Substitutions in a nanobody designed against an NBR1-Ig-like domain-containing protein

The target is an NBR1-Ig-like domain-containing protein from Hydrogenophaga.

Target sequence: MPDHTAILPGERFTKTWALQNAGSVPWNGRSLVWADDELVISLRNAHGQLQPLLDSHLDSLGRNVAVPTTLPGQLEELSVEFAAPLENCSVASIWRLEDAQGRPCFGPRCFLQAVVTVIGG

Starting nanobody, numbered sequentially rather than by an antibody scheme: QVQLQESGGGLVQPGGSLRLSCAASGSISSRNKMGWYRQTPGNQRELVATINSYGYTAYADSLKGRFTISRENAENTVYLQMNSLKPEDTAIYYCKYIDFGSERRAVDYWGQGTQVTVSS

Predicted complex (target, then binder):
Amino acid sequence: MPDHTAILPGERFTKTWALQNAGSVPWNGRSLVWADDELVISLRNAHGQLQPLLDSHLDSLGRNVAVPTTLPGQLEELSVEFAAPLENCSVASIWRLEDAQGRPCFGPRCFLQAVVTVIGG
Amino acid sequence: QVQLQESGGGLVQPGGSLRLSCAASGSISSRNKMGWYRQTPGNQRELVATINSYGYTAYADSLKGRFTISRENAENTVYLQMNSLKPEDTAIYYCKYIDFGSERRAVDYWGQGTQVTVSS
């Protein structure tokens, strides 16, 4: 599902990211982990005004997704299910790959995102 | 349920130091993150520092080098060492507990807050 996809209030949907192990080390025991607590993102509303996303949420079904063992060169598709808020708004969720010791794999500001616009209802 | 108890706030002169503590009790998960946020009147809470259950830390950019977060996992207690305090650090400091379970929806917990005042 591309970012800024229009969805209905309260609608459940799945965001899928494709990640490739472009390094030389197998990925073992890694997790894709919810990171909205680190989110400082403003999006423009329908009136062109910047609004912070901290007051609106994309609710996820869980906060970690186990990453299968991924050998160098392999591609993995990781999916998270979300529920849109009941309000018309633009909302985001950010996620980060962590190693088995809870450390960011690609740096602390390297996030994957899901961004949707809730219209209708 | 998780309960959080903050302590260690108070009045200090500019350049001084304080150490905040936050003890978590109740149903503590093995995969969690605890952190400190602060709030001044009329503003939203802002991140100060976090530490996950593995000991990985993160800080707000403006506070690097002055504040240190640490964690005692046996007691589920986090600490914020605040050095070289400035008047702009005056705020209510809140402890937060974040659960990273695979459950359908995890509930985050906030402490009651502890006042830090930096004034000559």

All structures and binding effects described here are computed predictions, not experimental measurements.

The first candidate combines Arg31→Ser in the nanobody's CDR1 with Tyr56→Gly in CDR2, and it ranks worse than the starting design. Arg31 forms a salt bridge with target Glu98, while the Tyr56 ring lies against target Arg103 and Pro104. Serine has no charge and glycine no side chain, so either loss could matter, but the candidate cannot be placed reliably on the target. The starting sequence remains the working design.

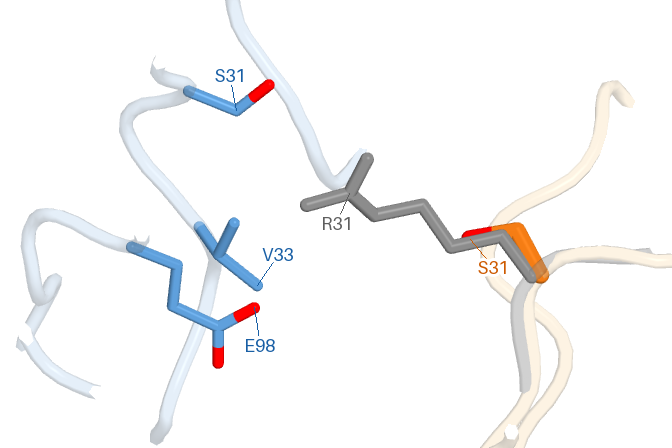
Arg31→Ser overlaid on the earlier pose near target Ser31, Val33 and Glu98, with the old side chain in gray, the new one in orange and target residues in blue. Throughout, dashed lines are the polar contacts of just the one model drawn; some don't hold up in repeat predictions, and the text doesn't count them.

With Lys33→Glu in CDR1, predicted affinity falls sharply. The lysine rests against target Asp37 and forms salt bridges with it and Glu38, although the positive target Arg96 is also close. No dependable pose emerges for the variant, but a carboxylate facing this acidic pair would probably replace attraction with repulsion.

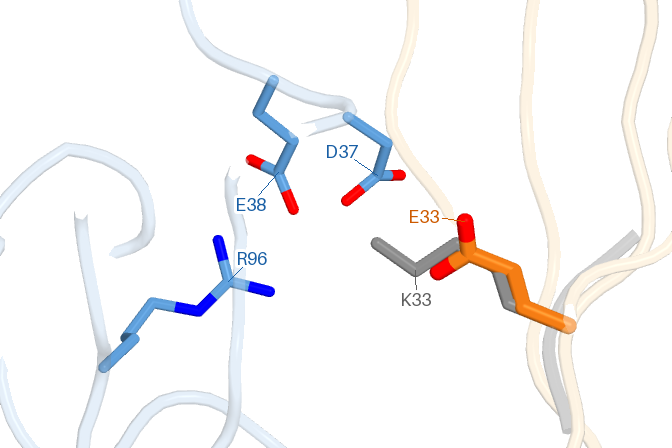
Lys33→Glu overlaid on the earlier pose, with target Asp37, Glu38 and Arg96.

Arg104→Gln in CDR3 ranks far worse. The arginine sits near target Arg12, so removing its charge might have relieved some repulsion. Instead the model no longer settles on a binding mode, and the original contact does not explain why.

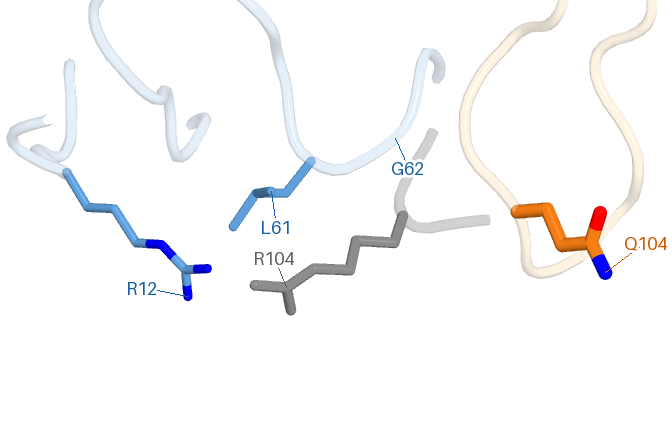
Arg104→Gln overlaid on the earlier pose, with target Arg12, Leu61 and Gly62.

Pairing Lys33→Tyr with Arg105→Ser in CDR3 is expected to hurt a great deal, and again the pose is uncertain. Tyrosine cannot reproduce the lysine's salt bridges to target Asp37 and Glu38, whereas Arg105 has no consistent partner here. That makes position 33 the likelier cause, though the two effects cannot be separated.

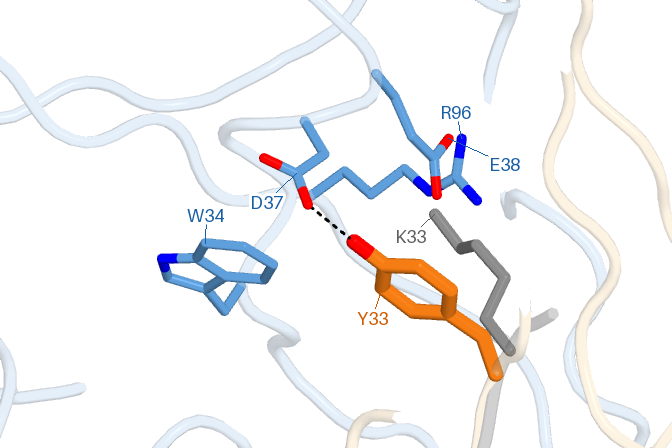
Lys33→Tyr, shown with target Trp34, Asp37, Glu38 and Arg96.

Phe100→Thr in CDR3 leaves predicted affinity about the same. The phenylalanine leans on target Val33 and Trp34, and its backbone hydrogen-bonds to target Asn64. The smaller threonine keeps Val33 and the hydrogen bond but gives up Trp34, and nanobody Tyr56 loses target Arg103. New main-chain hydrogen bonds may compensate, linking nanobody Ser102 to target Arg63 and Asn64, and nanobody Arg105 to target Leu61. The substitution is not kept.

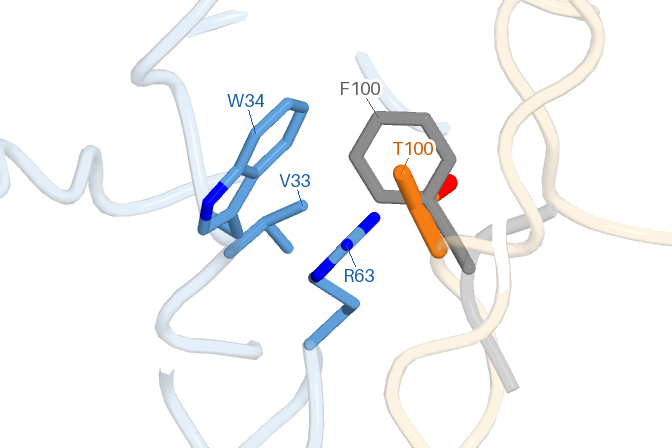
Phe100→Thr, shown with target Val33, Trp34 and Arg63.

The candidate carrying Arg31→Glu ranks level with the working design. The salt bridge to target Glu98 disappears, and the glutamate hydrogen-bonds to target Asn64 instead. Since even a charge reversal is tolerated, that bridge appears dispensable. With no gain, Arg31 stays.

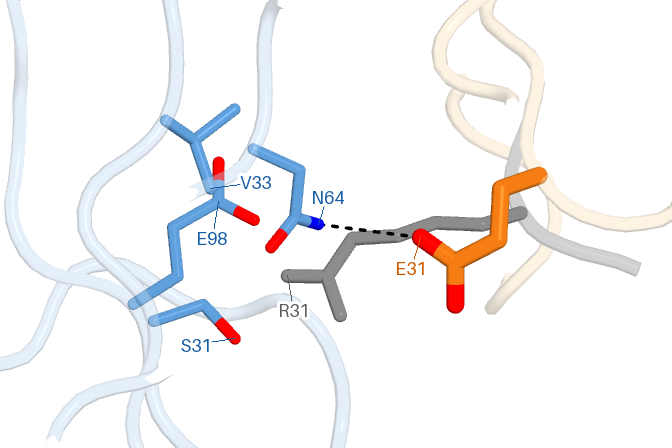
Arg31→Glu, shown with target Ser31, Val33, Asn64 and Glu98.

Predicted affinity is lower for Arg31→Lys together with Arg105→Glu. The lysine stays positive but fails to bridge to target Glu98, only grazing target Ser31 and Asn64. Position 105 has no lasting contact before or after, while nanobody Phe100 comes away from target Trp34. Given the tolerance at position 31, the charge reversal in CDR3 may be responsible, but it is not tested alone.

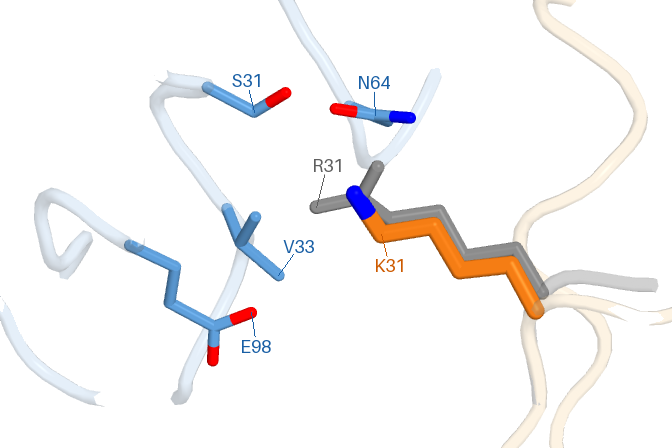
Arg31→Lys, shown with target Ser31, Val33, Asn64 and Glu98.

Phe100→Leu raises predicted affinity substantially. Leucine retains the contacts with target Val33 and Trp34 and the backbone hydrogen bond to Asn64, and it also lies against target Arg63. A flexible aliphatic side chain plausibly fits among these residues better than a flat ring, while reaching farther than threonine. This candidate becomes the working design.

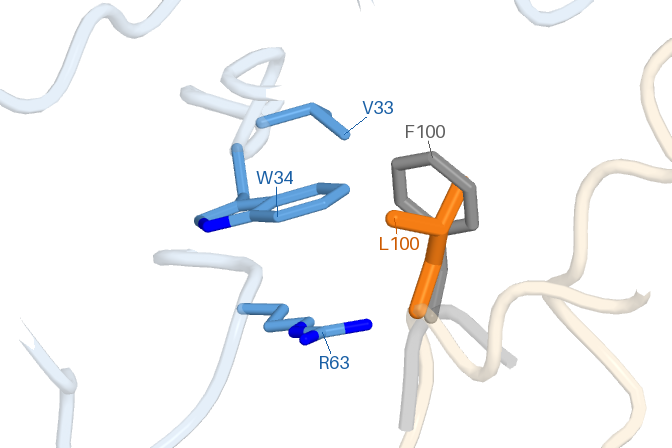
Phe100→Leu, shown with target Val33, Trp34 and Arg63.

Shortening that residue with Leu100→Val is expected to hurt. Valine still meets target Val33, Trp34 and Arg63, but the backbone hydrogen bond to target Asn64 goes, as does nanobody Arg31's contact with Asn64. The interface shifts elsewhere too: nanobody Thr50 hydrogen-bonds to target Asp37, Ala58 meets target Glu38, Ser102 bonds to the main chain of target Arg63, and Lys33 is no longer close to target Arg96. Like threonine, valine is short and branches at the beta carbon, and it probably fills this site less well than leucine.

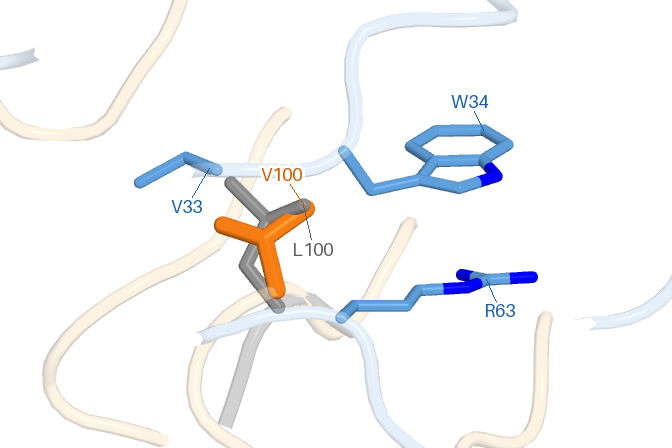
Leu100→Val, shown with target Val33, Trp34 and Arg63.

At the neighboring position, Gly101→Leu ranks worse. Glycine only brushes target Asn64, and leucine finds no regular partner. Meanwhile nanobody Leu100 loses target Trp34 and its hydrogen bond to Asn64, and Arg31 also leaves Asn64. The loop may need glycine's small size or backbone freedom to seat Leu100.

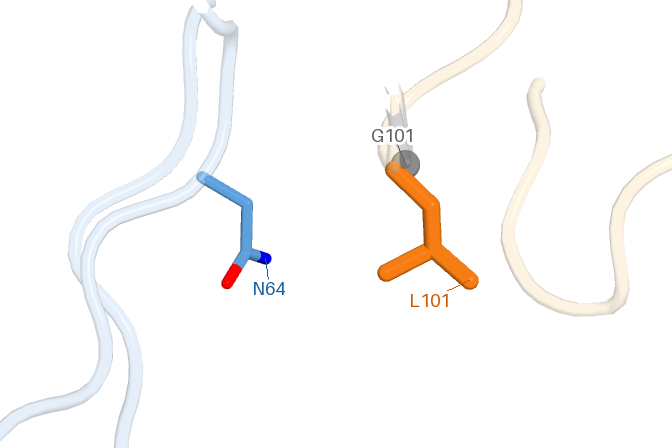
Gly101→Leu, shown with target Asn64.

Arg104→Gln with Val107→Gln, both in CDR3, makes no appreciable difference to the ranking and is not adopted. Arg104 now skims target Ser60, Leu61 and Gly62, and glutamine skims only the latter two. Position 107 stays essentially off the target either way. The earlier heavy penalty for Arg104→Gln thus seems to depend on context, with either Leu100 or Gln107 possibly cushioning it.

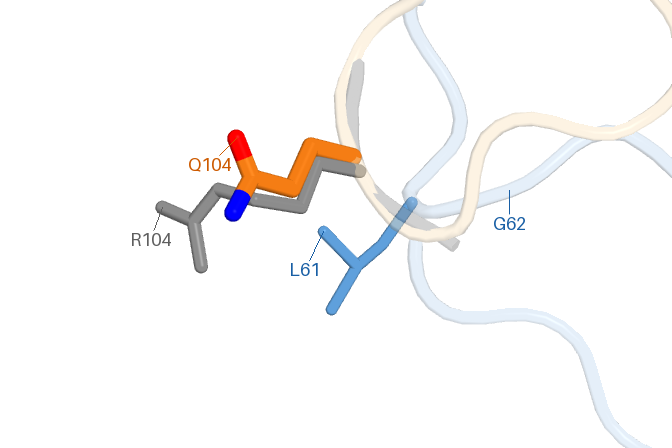
Arg104→Gln, shown with target Leu61 and Gly62.

For Arg31→Leu, predicted affinity is essentially unchanged. In the working design the arginine hydrogen-bonds to target Ser31, rests on Asn64 and bridges to Glu98. Leucine keeps only a glancing contact with Asn64, and nanobody Leu100 loses its hydrogen bond to that residue. These interactions evidently add little on balance, though nothing favors replacing Arg31.

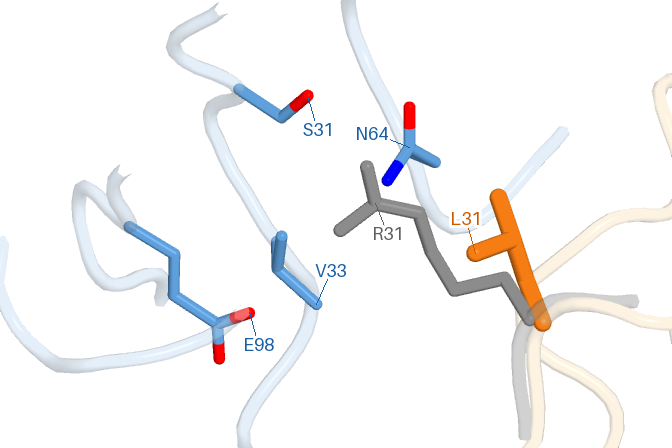
Arg31→Leu, shown with target Ser31, Val33, Asn64 and Glu98.

Lys33→Ile is expected to hurt severely, and it leaves the model without a trustworthy pose. Isoleucine offers a hydrocarbon surface but nothing to pair with target Asp37 and Glu38. Acidic, aromatic and aliphatic replacements have now all appeared in much poorer candidates, suggesting that the lysine's charge and reach are what count.

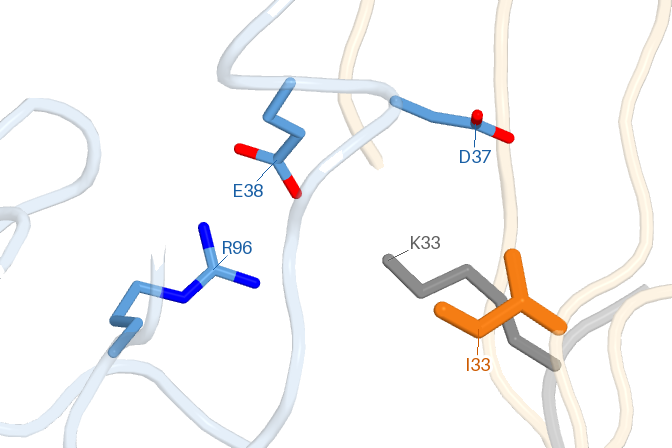
Lys33→Ile overlaid on the working design's pose is shown with target Asp37, Glu38 and Arg96.

Predicted affinity rises when Ile98→Phe is combined with Ala106→Asn in CDR3. Both positions keep their partners: phenylalanine offers a broader surface to target Trp34 and Asp37, and asparagine puts a longer, polar side chain against target Arg63. Nanobody Gly101 gains a main-chain hydrogen bond with Arg63, and Ser102 settles against target Asn64. In exchange, Leu100 leaves target Val33, and nanobody Arg105 approaches the like-charged target Arg12. The loop may be better seated overall, though neither substitution can be credited individually. Both join Leu100 in the working design.

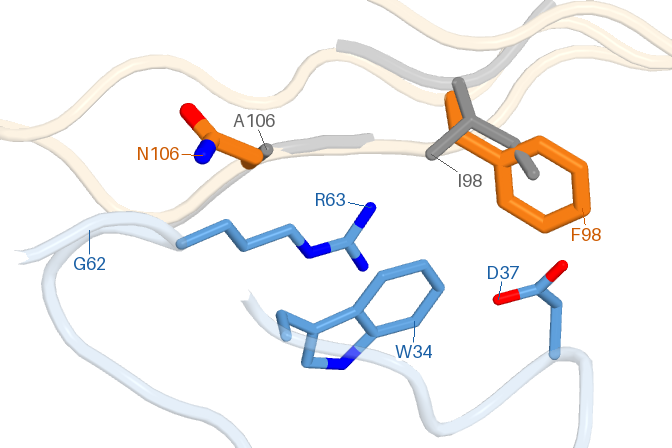
Ile98→Phe and Ala106→Asn, shown with target Trp34, Asp37, Gly62 and Arg63.

Tyr56→His plus Asp99→Gly in CDR3 ranks far worse. Histidine preserves the contacts with target Arg103 and Pro104, and glycine preserves the backbone hydrogen bond to target Arg63. Nanobody Leu100 regains target Val33, but Arg104 loses a main-chain hydrogen bond with target Gly62. These modest changes hardly account for so large a drop, which could reflect a smaller ring at 56, a looser CDR3, or both.

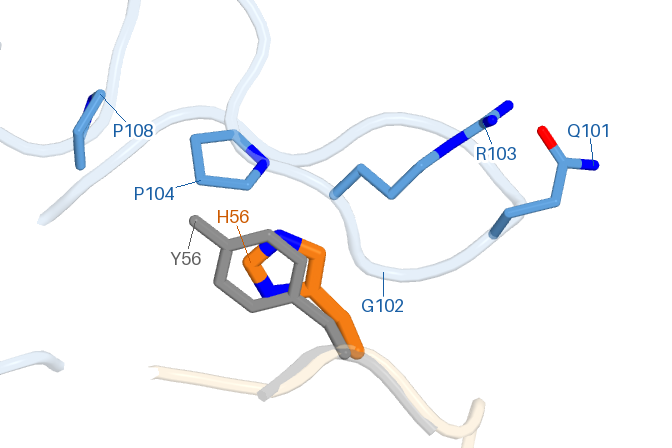
Tyr56→His, shown with target Gln101, Gly102, Arg103, Pro104 and Pro108.

Together, Arg31→Asn and Gly101→His lower predicted affinity. Asparagine gives up the hydrogen bond to target Ser31 and makes only light contact with Asn64. Histidine maintains the main-chain bond to target Arg63, while nanobody Leu100 picks up target Val33 and loses its hydrogen bond to Asn64. The earlier single substitutions point toward added bulk at 101 as the cause, without establishing it.

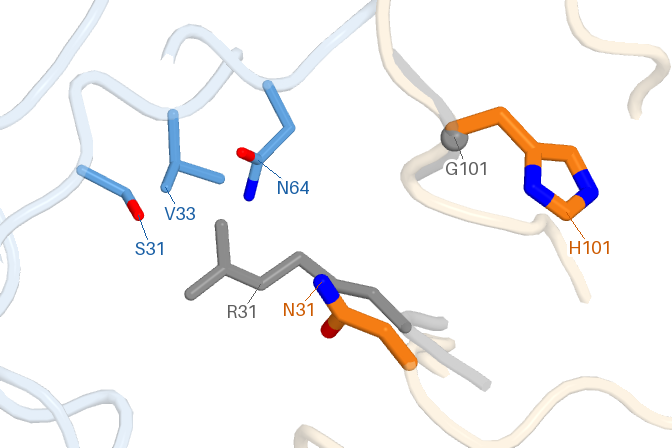
Arg31→Asn and Gly101→His, shown with target Ser31, Val33 and Asn64.

With Arg104→Asp and Arg105→Asn, predicted affinity is much lower. Position 104 trades its main-chain hydrogen bond with target Gly62 for contact with Leu61. Arg105 in this working design forms a salt bridge with target Asp59 and hydrogen-bonds to its backbone, and asparagine does neither. Those losses, perhaps compounded by a new negative charge near Asp59, seem to outweigh any relief from repulsion by target Arg12.

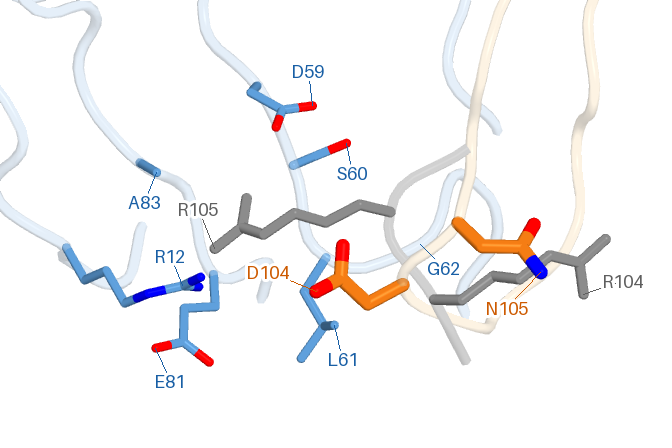
Arg104→Asp and Arg105→Asn, shown with target Arg12, Asp59, Ser60, Leu61, Gly62, Glu81 and Ala83.

Asp99→Glu ranks worse. The charge and the backbone hydrogen bond to target Arg63 both survive. Elsewhere, nanobody Thr50 touches and hydrogen-bonds to target Asp37, Leu100 regains target Val33, and Tyr56 loses target Arg103. The contacts give no clear explanation, but the short aspartate may support the loop's shape in a way that neither glutamate nor glycine can.

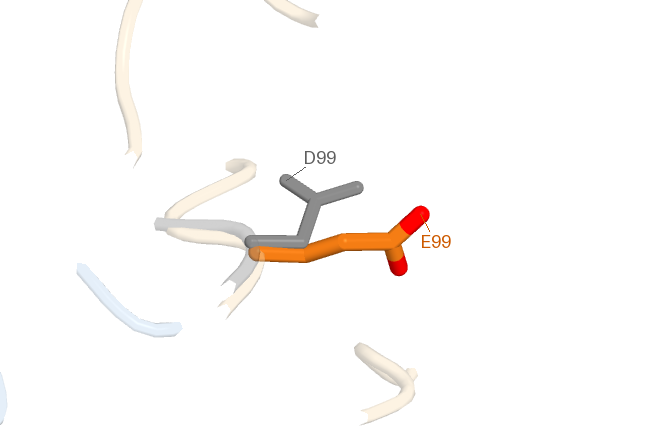
Asp99→Glu, with no target residue near enough to be drawn.

The best design overall carries Ile98→Phe, Phe100→Leu and Ala106→Asn. It ranks far better than the start, and its interface is predicted with confidence.

Final sequence: QVQLQESGGGLVQPGGSLRLSCAASGSISSRNKMGWYRQTPGNQRELVATINSYGYTAYADSLKGRFTISRENAENTVYLQMNSLKPEDTAIYYCKYFDLGSERRNVDYWGQGTQVTVSS

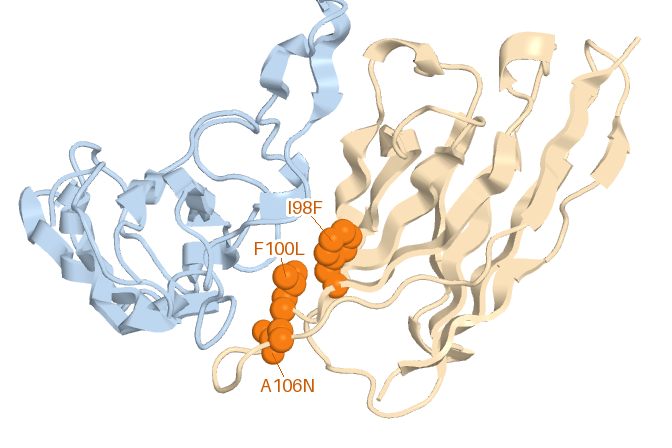
The final complex, with the target in pale blue, the nanobody in pale orange and the side chains that differ from the start as orange spheres.

For this target, the predictions favor a lysine at nanobody position 33, facing target Asp37 and Glu38, and a CDR3 fitted against target Trp34 and the stretch from Asp59 to Asn64. Leucine at 100, against Trp34 and Arg63, is the clearest individual gain, outperforming both a ring and shorter branched side chains. Phe98 and Asn106 are favored as a pair. Target Arg63 is a hub, also taking hydrogen bonds from the backbone of nanobody Asp99 and Gly101 and a salt bridge from Asp108. In CDR2, Asn52, Tyr54 and Tyr56 cover the target loop from Gln101 to Pro104, though none is varied alone.

The predictions argue against removing the positive charge at 33, adding bulk at 101 or replacing Asp99, even conservatively. Arg104 and Arg105 are best kept despite the nearby target Arg12, with Arg105 supplying a salt bridge to target Asp59. Position 31 is more forgiving, accepting either glutamate or leucine as a single substitution with little predicted effect.